# Side-chain swaps in an antibody Fv against a stage 0 sporulation protein A homolog

Target, a stage 0 sporulation protein A homolog from Eubacteriales (possibly a single domain): MKRILIVDDSPDFLDALSYILKKHYEVTTAGGVAEAKAGLLTSAFDVICSDYYMADGTGLDLLEFCKQEKISVSFILMSATWEQHIVIEAKLYGAVFVEKTDSDLLSVIRENAD

Starting antibody Fv: VH: QVQLVQSGAEVKKPGASVKVSCKASGYHFIMDNMHWVRQAPGQGLEWMGYIKALDGHAEYNQKFKDRVTMTRDTSTSTVYMELSSLRSEDTAVYYCARENVLEPEEYYWGQGTLVTVSS VL: DVVMTQSPLSLPVTLGQPASISCRSSQSLVKRFGKNELHWFQQRPGQSPRRLIYKASNRDSGVPDRFSGSGSGTDFTLKISRVEAEDVGVYYCSQSLKKPYTFGGGTKVEIK

Co-folded model of the target and the binder:
Amino acid sequence: MKRILIVDDSPDFLDALSYILKKHYEVTTAGGVAEAKAGLLTSAFDVICSDYYMADGTGLDLLEFCKQEKISVSFILMSATWEQHIVIEAKLYGAVFVEKTDSDLLSVIRENAD
Amino acid sequence: QVQLVQSGAEVKKPGASVKVSCKASGYHFIMDNMHWVRQAPGQGLEWMGYIKALDGHAEYNQKFKDRVTMTRDTSTSTVYMELSSLRSEDTAVYYCARENVLEPEEYYWGQGTLVTVSS
Amino acid sequence: DVVMTQSPLSLPVTLGQPASISCRSSQSLVKRFGKNELHWFQQRPGQSPRRLIYKASNRDSGVPDRFSGSGSGTDFTLKISRVEAEDVGVYYCSQSLKKPYTFGGGTKVEIK
């Protein structure tokens, strides 16, 4: 069973997305950058779905952490809104970008978990 | 069954404002995109904009941007559309429509709210 | 704005016969994974609209299999394989690729 880490500082978003994904995946949630880093150091994941803006940092910080620590994982960077700099940053680091309210959200996650 | 229940019909004078509510039944309201679409008598459908339940961010059809405001209340699973500076051509049925990102095969419409603008 | 053009505007049909509605967009609706941001709605007389098809070819929950959508890019078709009395109404295509989202002008289906 593929393992997915969802990172977002919104508990309601974490609950909603994990509820759907748990039907087919092993899901772990983290409420921010620090918690996600700790989880990445203690467990292996196939996919990370991370929000961009969080209270204690950004999804880019997590991307850079994964590169720095040589953690091999498919990285999906999410944002509530489309912003050109986020899209460019995601592409530069080999991550996939998706808006959190995009009708393709689940499809993006599934395509990257395969 | 998921339902969207809208506030009742309104009669307004030109220059007034109207605020229409739309209450959603169901869990995961936070992932809803709530659209507002209007239909003038005998006419087709016109998209006014949507509001994201997630963060309250709204995007409006440029045609209405200076006159429309959308808000939401997550504690009651309700969205609101306020249209100001009403004109007779704003007479229409106003629909809310639910798109939930986590349920792509489900799309629901409210029953519609008739707003009549007359002097 | 993306212009959505439907044809025909009026479609008289015979019960039990097939029906076909065309929708053309002024620009390509292709998005991620080759999917098209084109949707079909039905509005029965006196009722709210109902989505039938999303992303060109996917039926919504509870939509009968006599409804099918096809097409890609700028040209799309809604087909009803065997028209039933309950299929009377106005059908709209819509796009959700570019804001503002837009609808076609509608196709009125009636039994002759």

The site comprised a largely hydrophobic helical face (target F13, A16, L17 and I20), the K100–S103 loop, the helix beginning at D104, and a loop carrying A80 and T81. The heavy chain covered the hydrophobic face and target T101, while basic light-chain residues met target D102 and D104. Numbering runs sequentially along each chain.

All structures and binding outcomes were model predictions, and experiments might show otherwise.

## Heavy-chain Y27Q + light-chain R32W

Against the parent sequence, initially the starting Fv, the Y27Q + R32W design lost on predicted affinity. Heavy-chain Y27 in CDR-H1 had packed against target Y19, which glutamine only grazed. Light-chain R32 in CDR-L1 had formed salt bridges with target D102 and D104 and lain against V108. Tryptophan made no lasting contact, and neighbouring light-chain F33 left target S107. Lost packing or lost charge pairing could explain the result, and neither swap was kept.

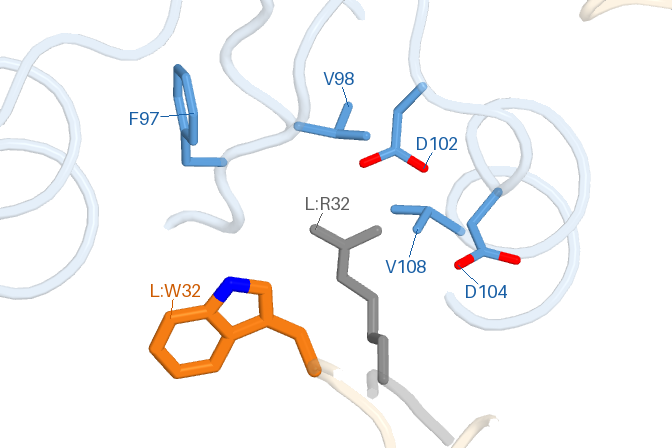
Light-chain R32W near target D102, D104 and V108, with the old side chain in gray, the new one in orange and target residues in blue. Each close-up shows one of several predicted models, with close polar atoms joined by dashes; only those that persist from model to model count as bonds in the text.

## Heavy-chain L54E + light-chain K31Y

With L54E + K31Y in place, predicted binding was far weaker than for the parent sequence. Heavy-chain L54 in CDR-H2 had packed against target F13, K100 and T101, and light-chain K31 had paired with target D102. The variant could not be placed reliably on the target. A charge replacing nonpolar packing and the removal of a salt bridge were both plausible causes. The pair was discarded.

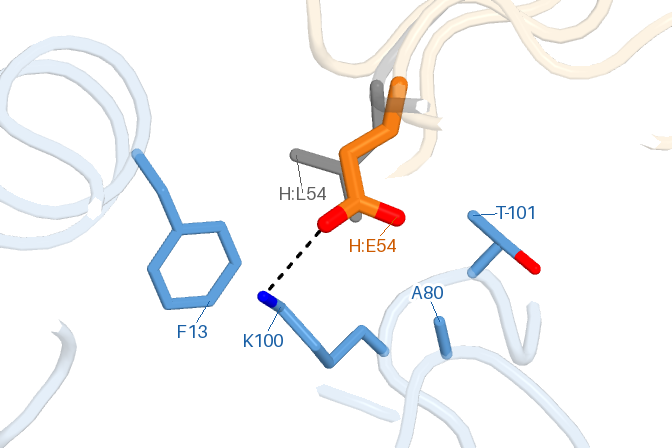
Heavy-chain L54E beside target F13, A80, K100 and T101.

## Heavy-chain M31K + light-chain R32I

M31K + R32I greatly weakened modelled binding. Heavy-chain M31 had rested on target F13, so lysine brought a charge to an aromatic surface, while isoleucine at light-chain 32 could not pair with the target's aspartates. No dependable binding geometry emerged to distinguish these explanations, and the parent sequence stood.

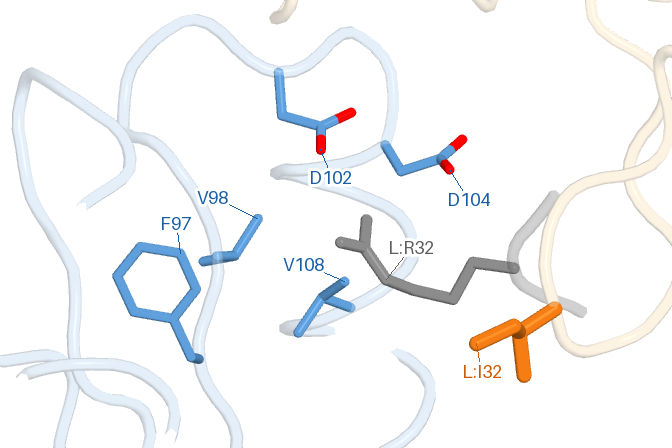
Light-chain R32I, laid onto the parent pose, near target D102, D104 and V108.

## Heavy-chain L54D + light-chain R32P

For the L54D + R32P design, computed binding was much weaker than that of the parent sequence. Aspartate replaced the leucine against target F13, and proline removed the charge facing target D102 and D104 while restricting the CDR-L1 backbone. The docking was too uncertain to show new contacts, and both swaps were dropped.

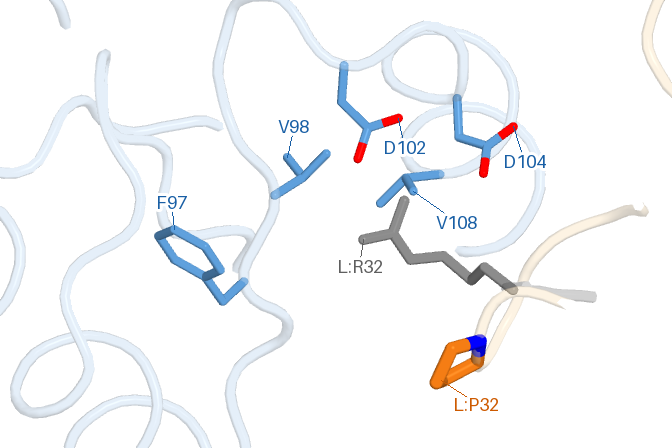
Light-chain R32P, laid onto the parent pose, near target D102, D104 and V108.

## Heavy-chain L54D

L54D alone was expected to lower affinity sharply, and it was not retained. Again no credible pose was found, so this swap was sufficient for a large loss without any light-chain change. Together with the glutamate design, it suggested that the surface formed by target F13, K100 and T101 favoured a nonpolar partner over an acid, despite the nearby lysine.

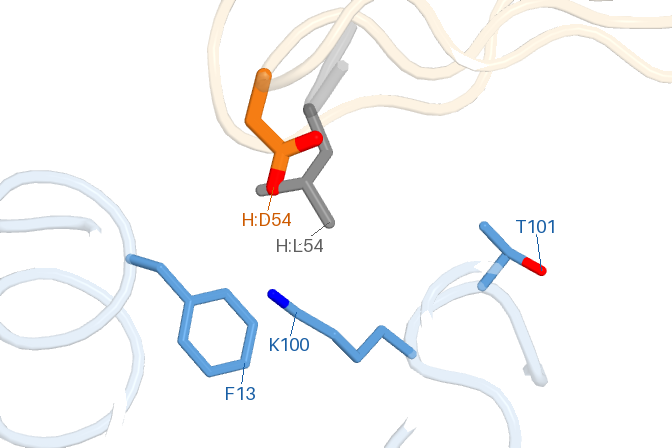
Heavy-chain L54D beside target F13, K100 and T101.

## Heavy-chain N33G + light-chain R32L

The effect of N33G + R32L was a steep reduction in predicted binding. Heavy-chain N33 in CDR-H1 had hydrogen-bonded to the backbone of target T101, and glycine left no side chain there. Leucine at light-chain 32 offered no charge to target D102 or D104. With no trustworthy model of the complex, the loss could not be apportioned, and neither swap was adopted.

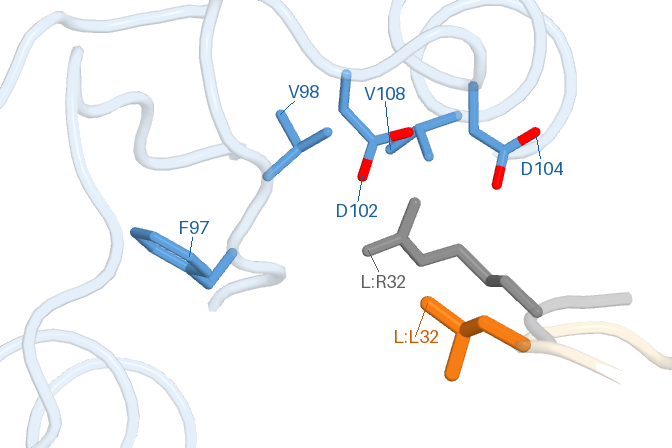
Light-chain R32L near target D102, D104 and V108.

## Heavy-chain V101L

Against the parent sequence, the V101L design lost on computed affinity and was set aside. This CDR-H3 valine had nestled against target T101, D102 and L105. Leucine kept T101 and reached S103 but gave up D102 and L105, and the salt bridge from heavy-chain K52 to target E99 disappeared. The longer side chain probably fitted this loop less well than compact valine.

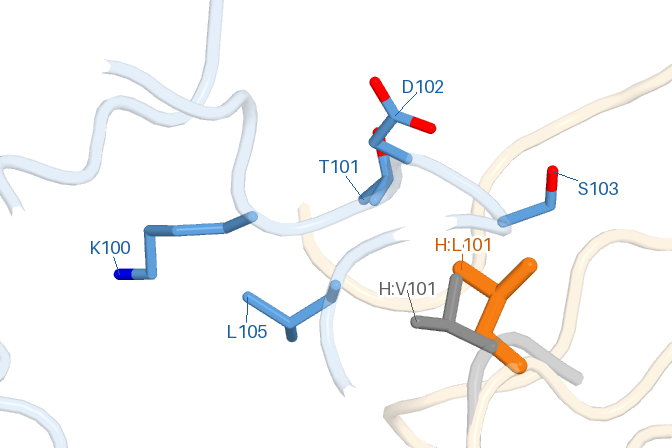
Heavy-chain V101L among target T101, D102, S103 and L105.

## Heavy-chain V101E

With V101E in place, modelled binding was far weaker than for the parent sequence, which was retained. No reliable pose was obtained. Glutamate, like leucine, is longer than valine, and it would also have brought negative charge close to target D102 and hydrophobic L105, perhaps explaining the larger penalty.

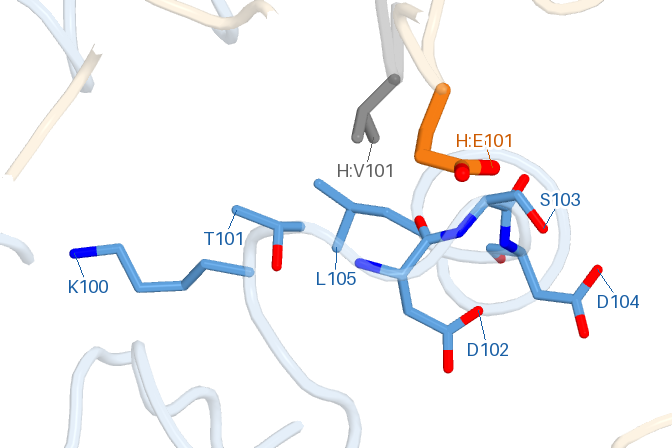
Heavy-chain V101E, laid onto the parent pose, among target T101, D102, D104 and L105.

## Heavy-chain P104L

P104L strengthened predicted binding. The CDR-H3 proline had made no persistent contact with the target, whereas leucine packed against target S103. Heavy-chain V101 also gained target S103 while losing L105. The benefit may have come from covering more of the target loop, or from freeing the backbone of proline's constraint. This design became the parent sequence.

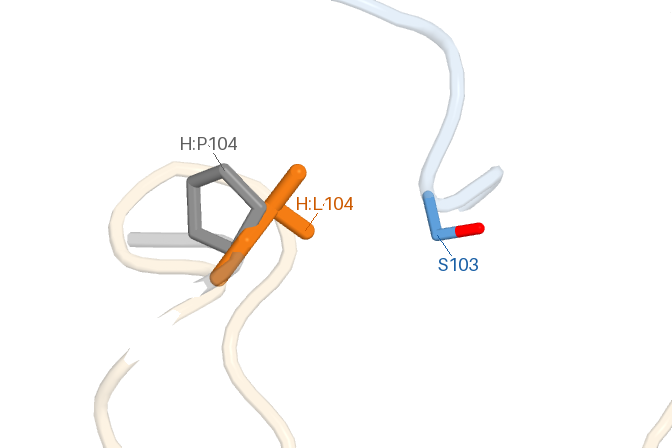
Heavy-chain P104L beside target S103.

## Heavy-chain E99F + L102P

For the E99F + L102P design, computed binding was weaker than that of the parent sequence. In CDR-H3, heavy-chain E99 had only brushed target S103, but heavy-chain L102 had packed against target A16, L17, I20 and L106. Neither replacement held a stable contact. Heavy-chain M31 picked up target A16, L17 and I20, while heavy-chain V101 lost target T101 and D102, and heavy-chain L104 lost target S103. Removing leucine from the hydrophobic patch was the likelier cause, though it was not tested alone. Both swaps were dropped.

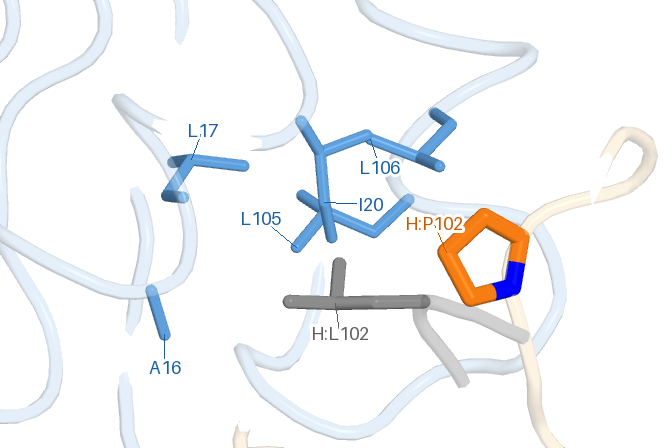
Heavy-chain L102P facing target A16, L17, I20 and L106.

## Heavy-chain M31I + light-chain R32M

M31I + R32M was expected to lower affinity. Isoleucine preserved the packing of heavy-chain 31 on target F13. In the current parent sequence, light-chain R32 had hydrogen-bonded to the backbone of target F97, alongside its salt bridges and its packing on D104 and V108. Methionine retained only the packing on D104, which light-chain K31 now also touched. The lost polar contacts offered the more apparent explanation, without excluding a cost from isoleucine. Neither swap was kept.

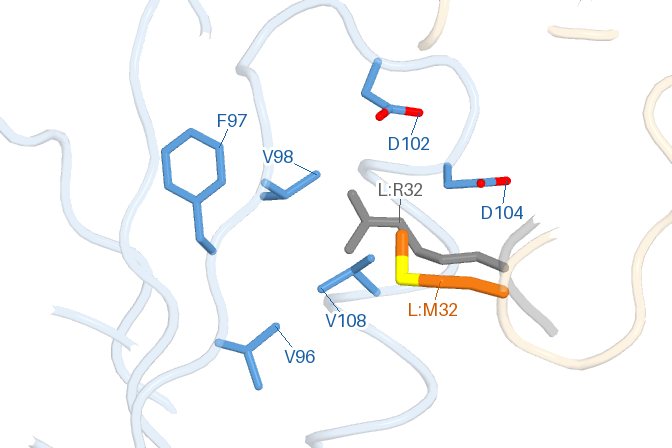
Light-chain R32M near target F97, D102, D104 and V108.

## Heavy-chain M31W

M31W reduced modelled binding and was not carried forward. Tryptophan still packed on target F13 and additionally reached K100, but heavy-chain L54 lost target K100 and heavy-chain I30 lost target D12. The bulky ring may have displaced its neighbours in a space that flexible methionine could share.

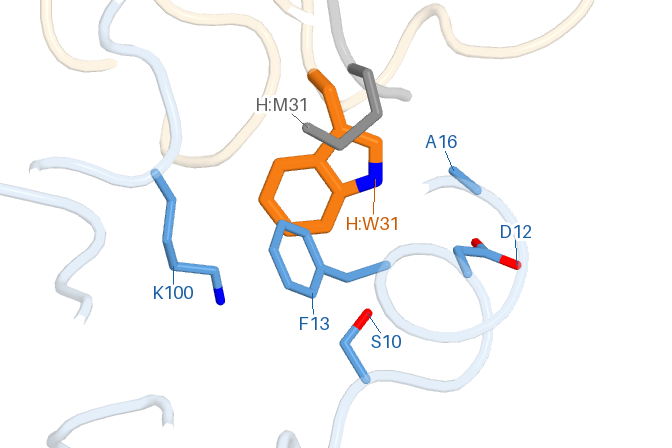
Heavy-chain M31W near target D12, F13, A16 and K100.

## Heavy-chain K52F + D55Y

Against the parent sequence, the K52F + D55Y design won on predicted affinity. In CDR-H2, heavy-chain K52 had formed a salt bridge with target E99, hydrogen-bonded to T101 and the A80 backbone, and packed on T101. Phenylalanine gave up the polar contacts and packed on target K100 and T101. Heavy-chain D55 had scarcely reached target A80 and T81, whereas tyrosine hydrogen-bonded to target D8 and K100 and packed against S10, A80 and K100.

Nearby, heavy-chain Y50 gained target T101 and heavy-chain H57 gained A80, while heavy-chain L54 lost K100. Heavy-chain V101 exchanged target D102 and S103 for L105. Broader aromatic coverage plausibly outweighed the lost bonds, although neither swap could be credited individually. Both entered the parent sequence.

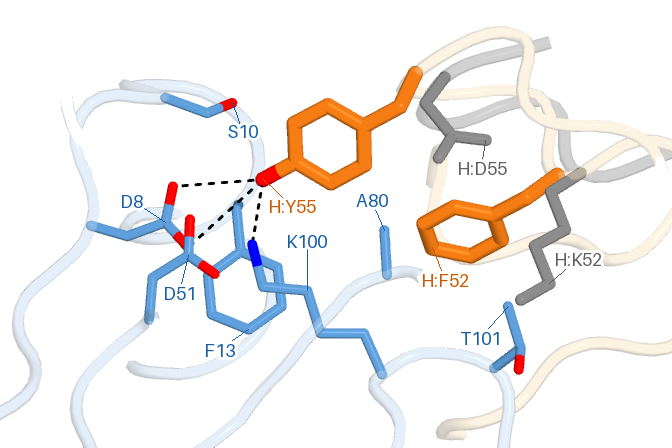
Heavy-chain D55Y and K52F near target D8, S10, A80, K100 and T101.

## Heavy-chain N33L + H57L

With N33L + H57L in place, predicted binding was stronger than for the parent sequence. Leucine at heavy-chain 33 replaced the hydrogen bond to the target T101 backbone with packing on that residue. Heavy-chain H57 in CDR-H2 had packed on target A80 and T81, which leucine only skimmed. Heavy-chain M31 gained target A16, and heavy-chain V101 regained D102 and S103. Meanwhile, heavy-chain Y50 lost target T101, heavy-chain F52 lost K100, and heavy-chain Y55 lost its bond to D8.

These mixed changes did not clearly explain the gain. Taken with the earlier glycine design, they hinted that filling position 33 mattered more than its hydrogen bond, but neither design isolated that position. Both swaps were carried forward.

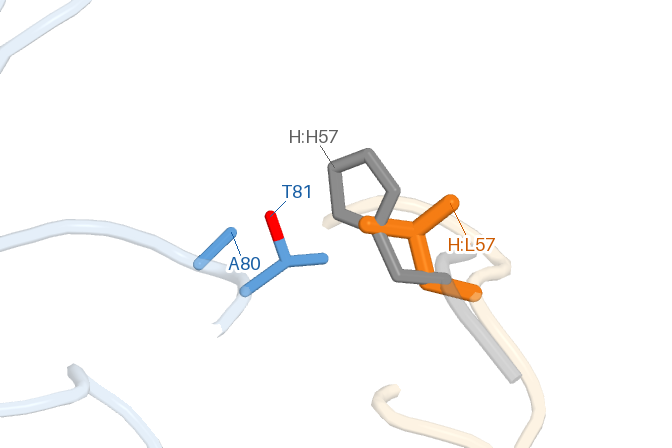
Heavy-chain H57L beside target A80 and T81.

## Light-chain F33L

F33L left computed binding about where it was. This CDR-L1 phenylalanine had lain against target S107, V108 and E111, and leucine traded V108 for D104. Light-chain R32 gained packing on target V98 but lost its packing and salt bridge with D104. An aromatic ring thus seemed dispensable here, and the parent sequence was left unchanged.

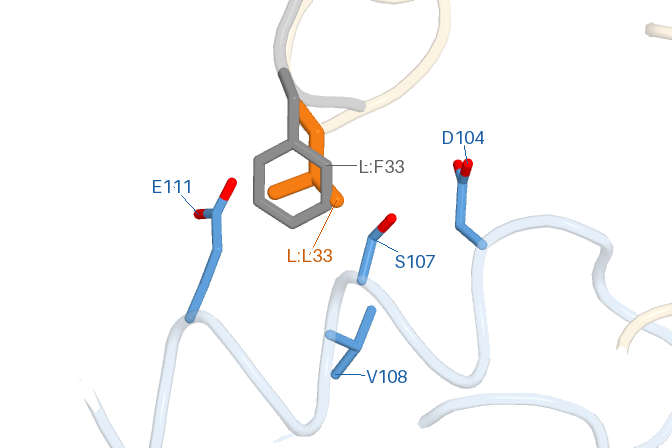
Light-chain F33L near target D104, S107, V108 and E111.

## The resulting Fv and the target's preferences

The best design carried heavy-chain N33L + K52F + D55Y + H57L + P104L with the original light chain. Its interface was modelled with confidence, and its predicted binding was far stronger than that of the starting Fv.

Final sequence: VH: QVQLVQSGAEVKKPGASVKVSCKASGYHFIMDLMHWVRQAPGQGLEWMGYIFALYGLAEYNQKFKDRVTMTRDTSTSTVYMELSSLRSEDTAVYYCARENVLELEEYYWGQGTLVTVSS VL: DVVMTQSPLSLPVTLGQPASISCRSSQSLVKRFGKNELHWFQQRPGQSPRRLIYKASNRDSGVPDRFSGSGSGTDFTLKISRVEAEDVGVYYCSQSLKKPYTFGGGTKVEIK

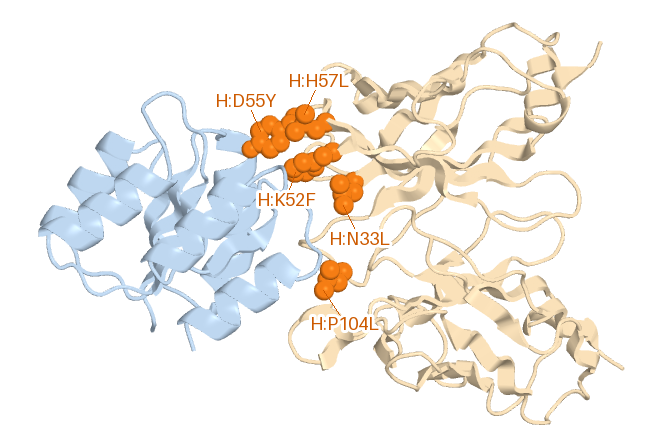
The final complex, with the target in pale blue, the binder in pale orange and side chains that differ from the start as orange spheres.

The predictions favoured a largely nonpolar heavy-chain surface. Heavy-chain M31 and L54 covered target F13, and heavy-chain L102 occupied the patch at target A16, L17 and L106. Along the target's T101–L105 stretch, compact valine suited heavy-chain 101 and leucine suited heavy-chain 104. Heavy-chain F52 and Y55 were favoured as a pair, supplying aromatic packing on target T101 and A80 and a hydrogen bond to K100. Heavy-chain L33 and L57 were likewise favoured together, with L33 resting on target T101.

On the light chain, the models favoured keeping the positive charges of K31, R32 and K55 opposite target D102 and D104. Every design that replaced R32 fared worse, although each also carried another swap. Light-chain 33 accepted either phenylalanine or leucine.

The clearest things to avoid, according to the predictions, were acids at heavy-chain 54 and 101, followed by extra bulk at heavy-chain 31 and 101. Paired swaps also argued, less directly, against lysine at heavy-chain 31, glycine at heavy-chain 33 and proline at heavy-chain 102.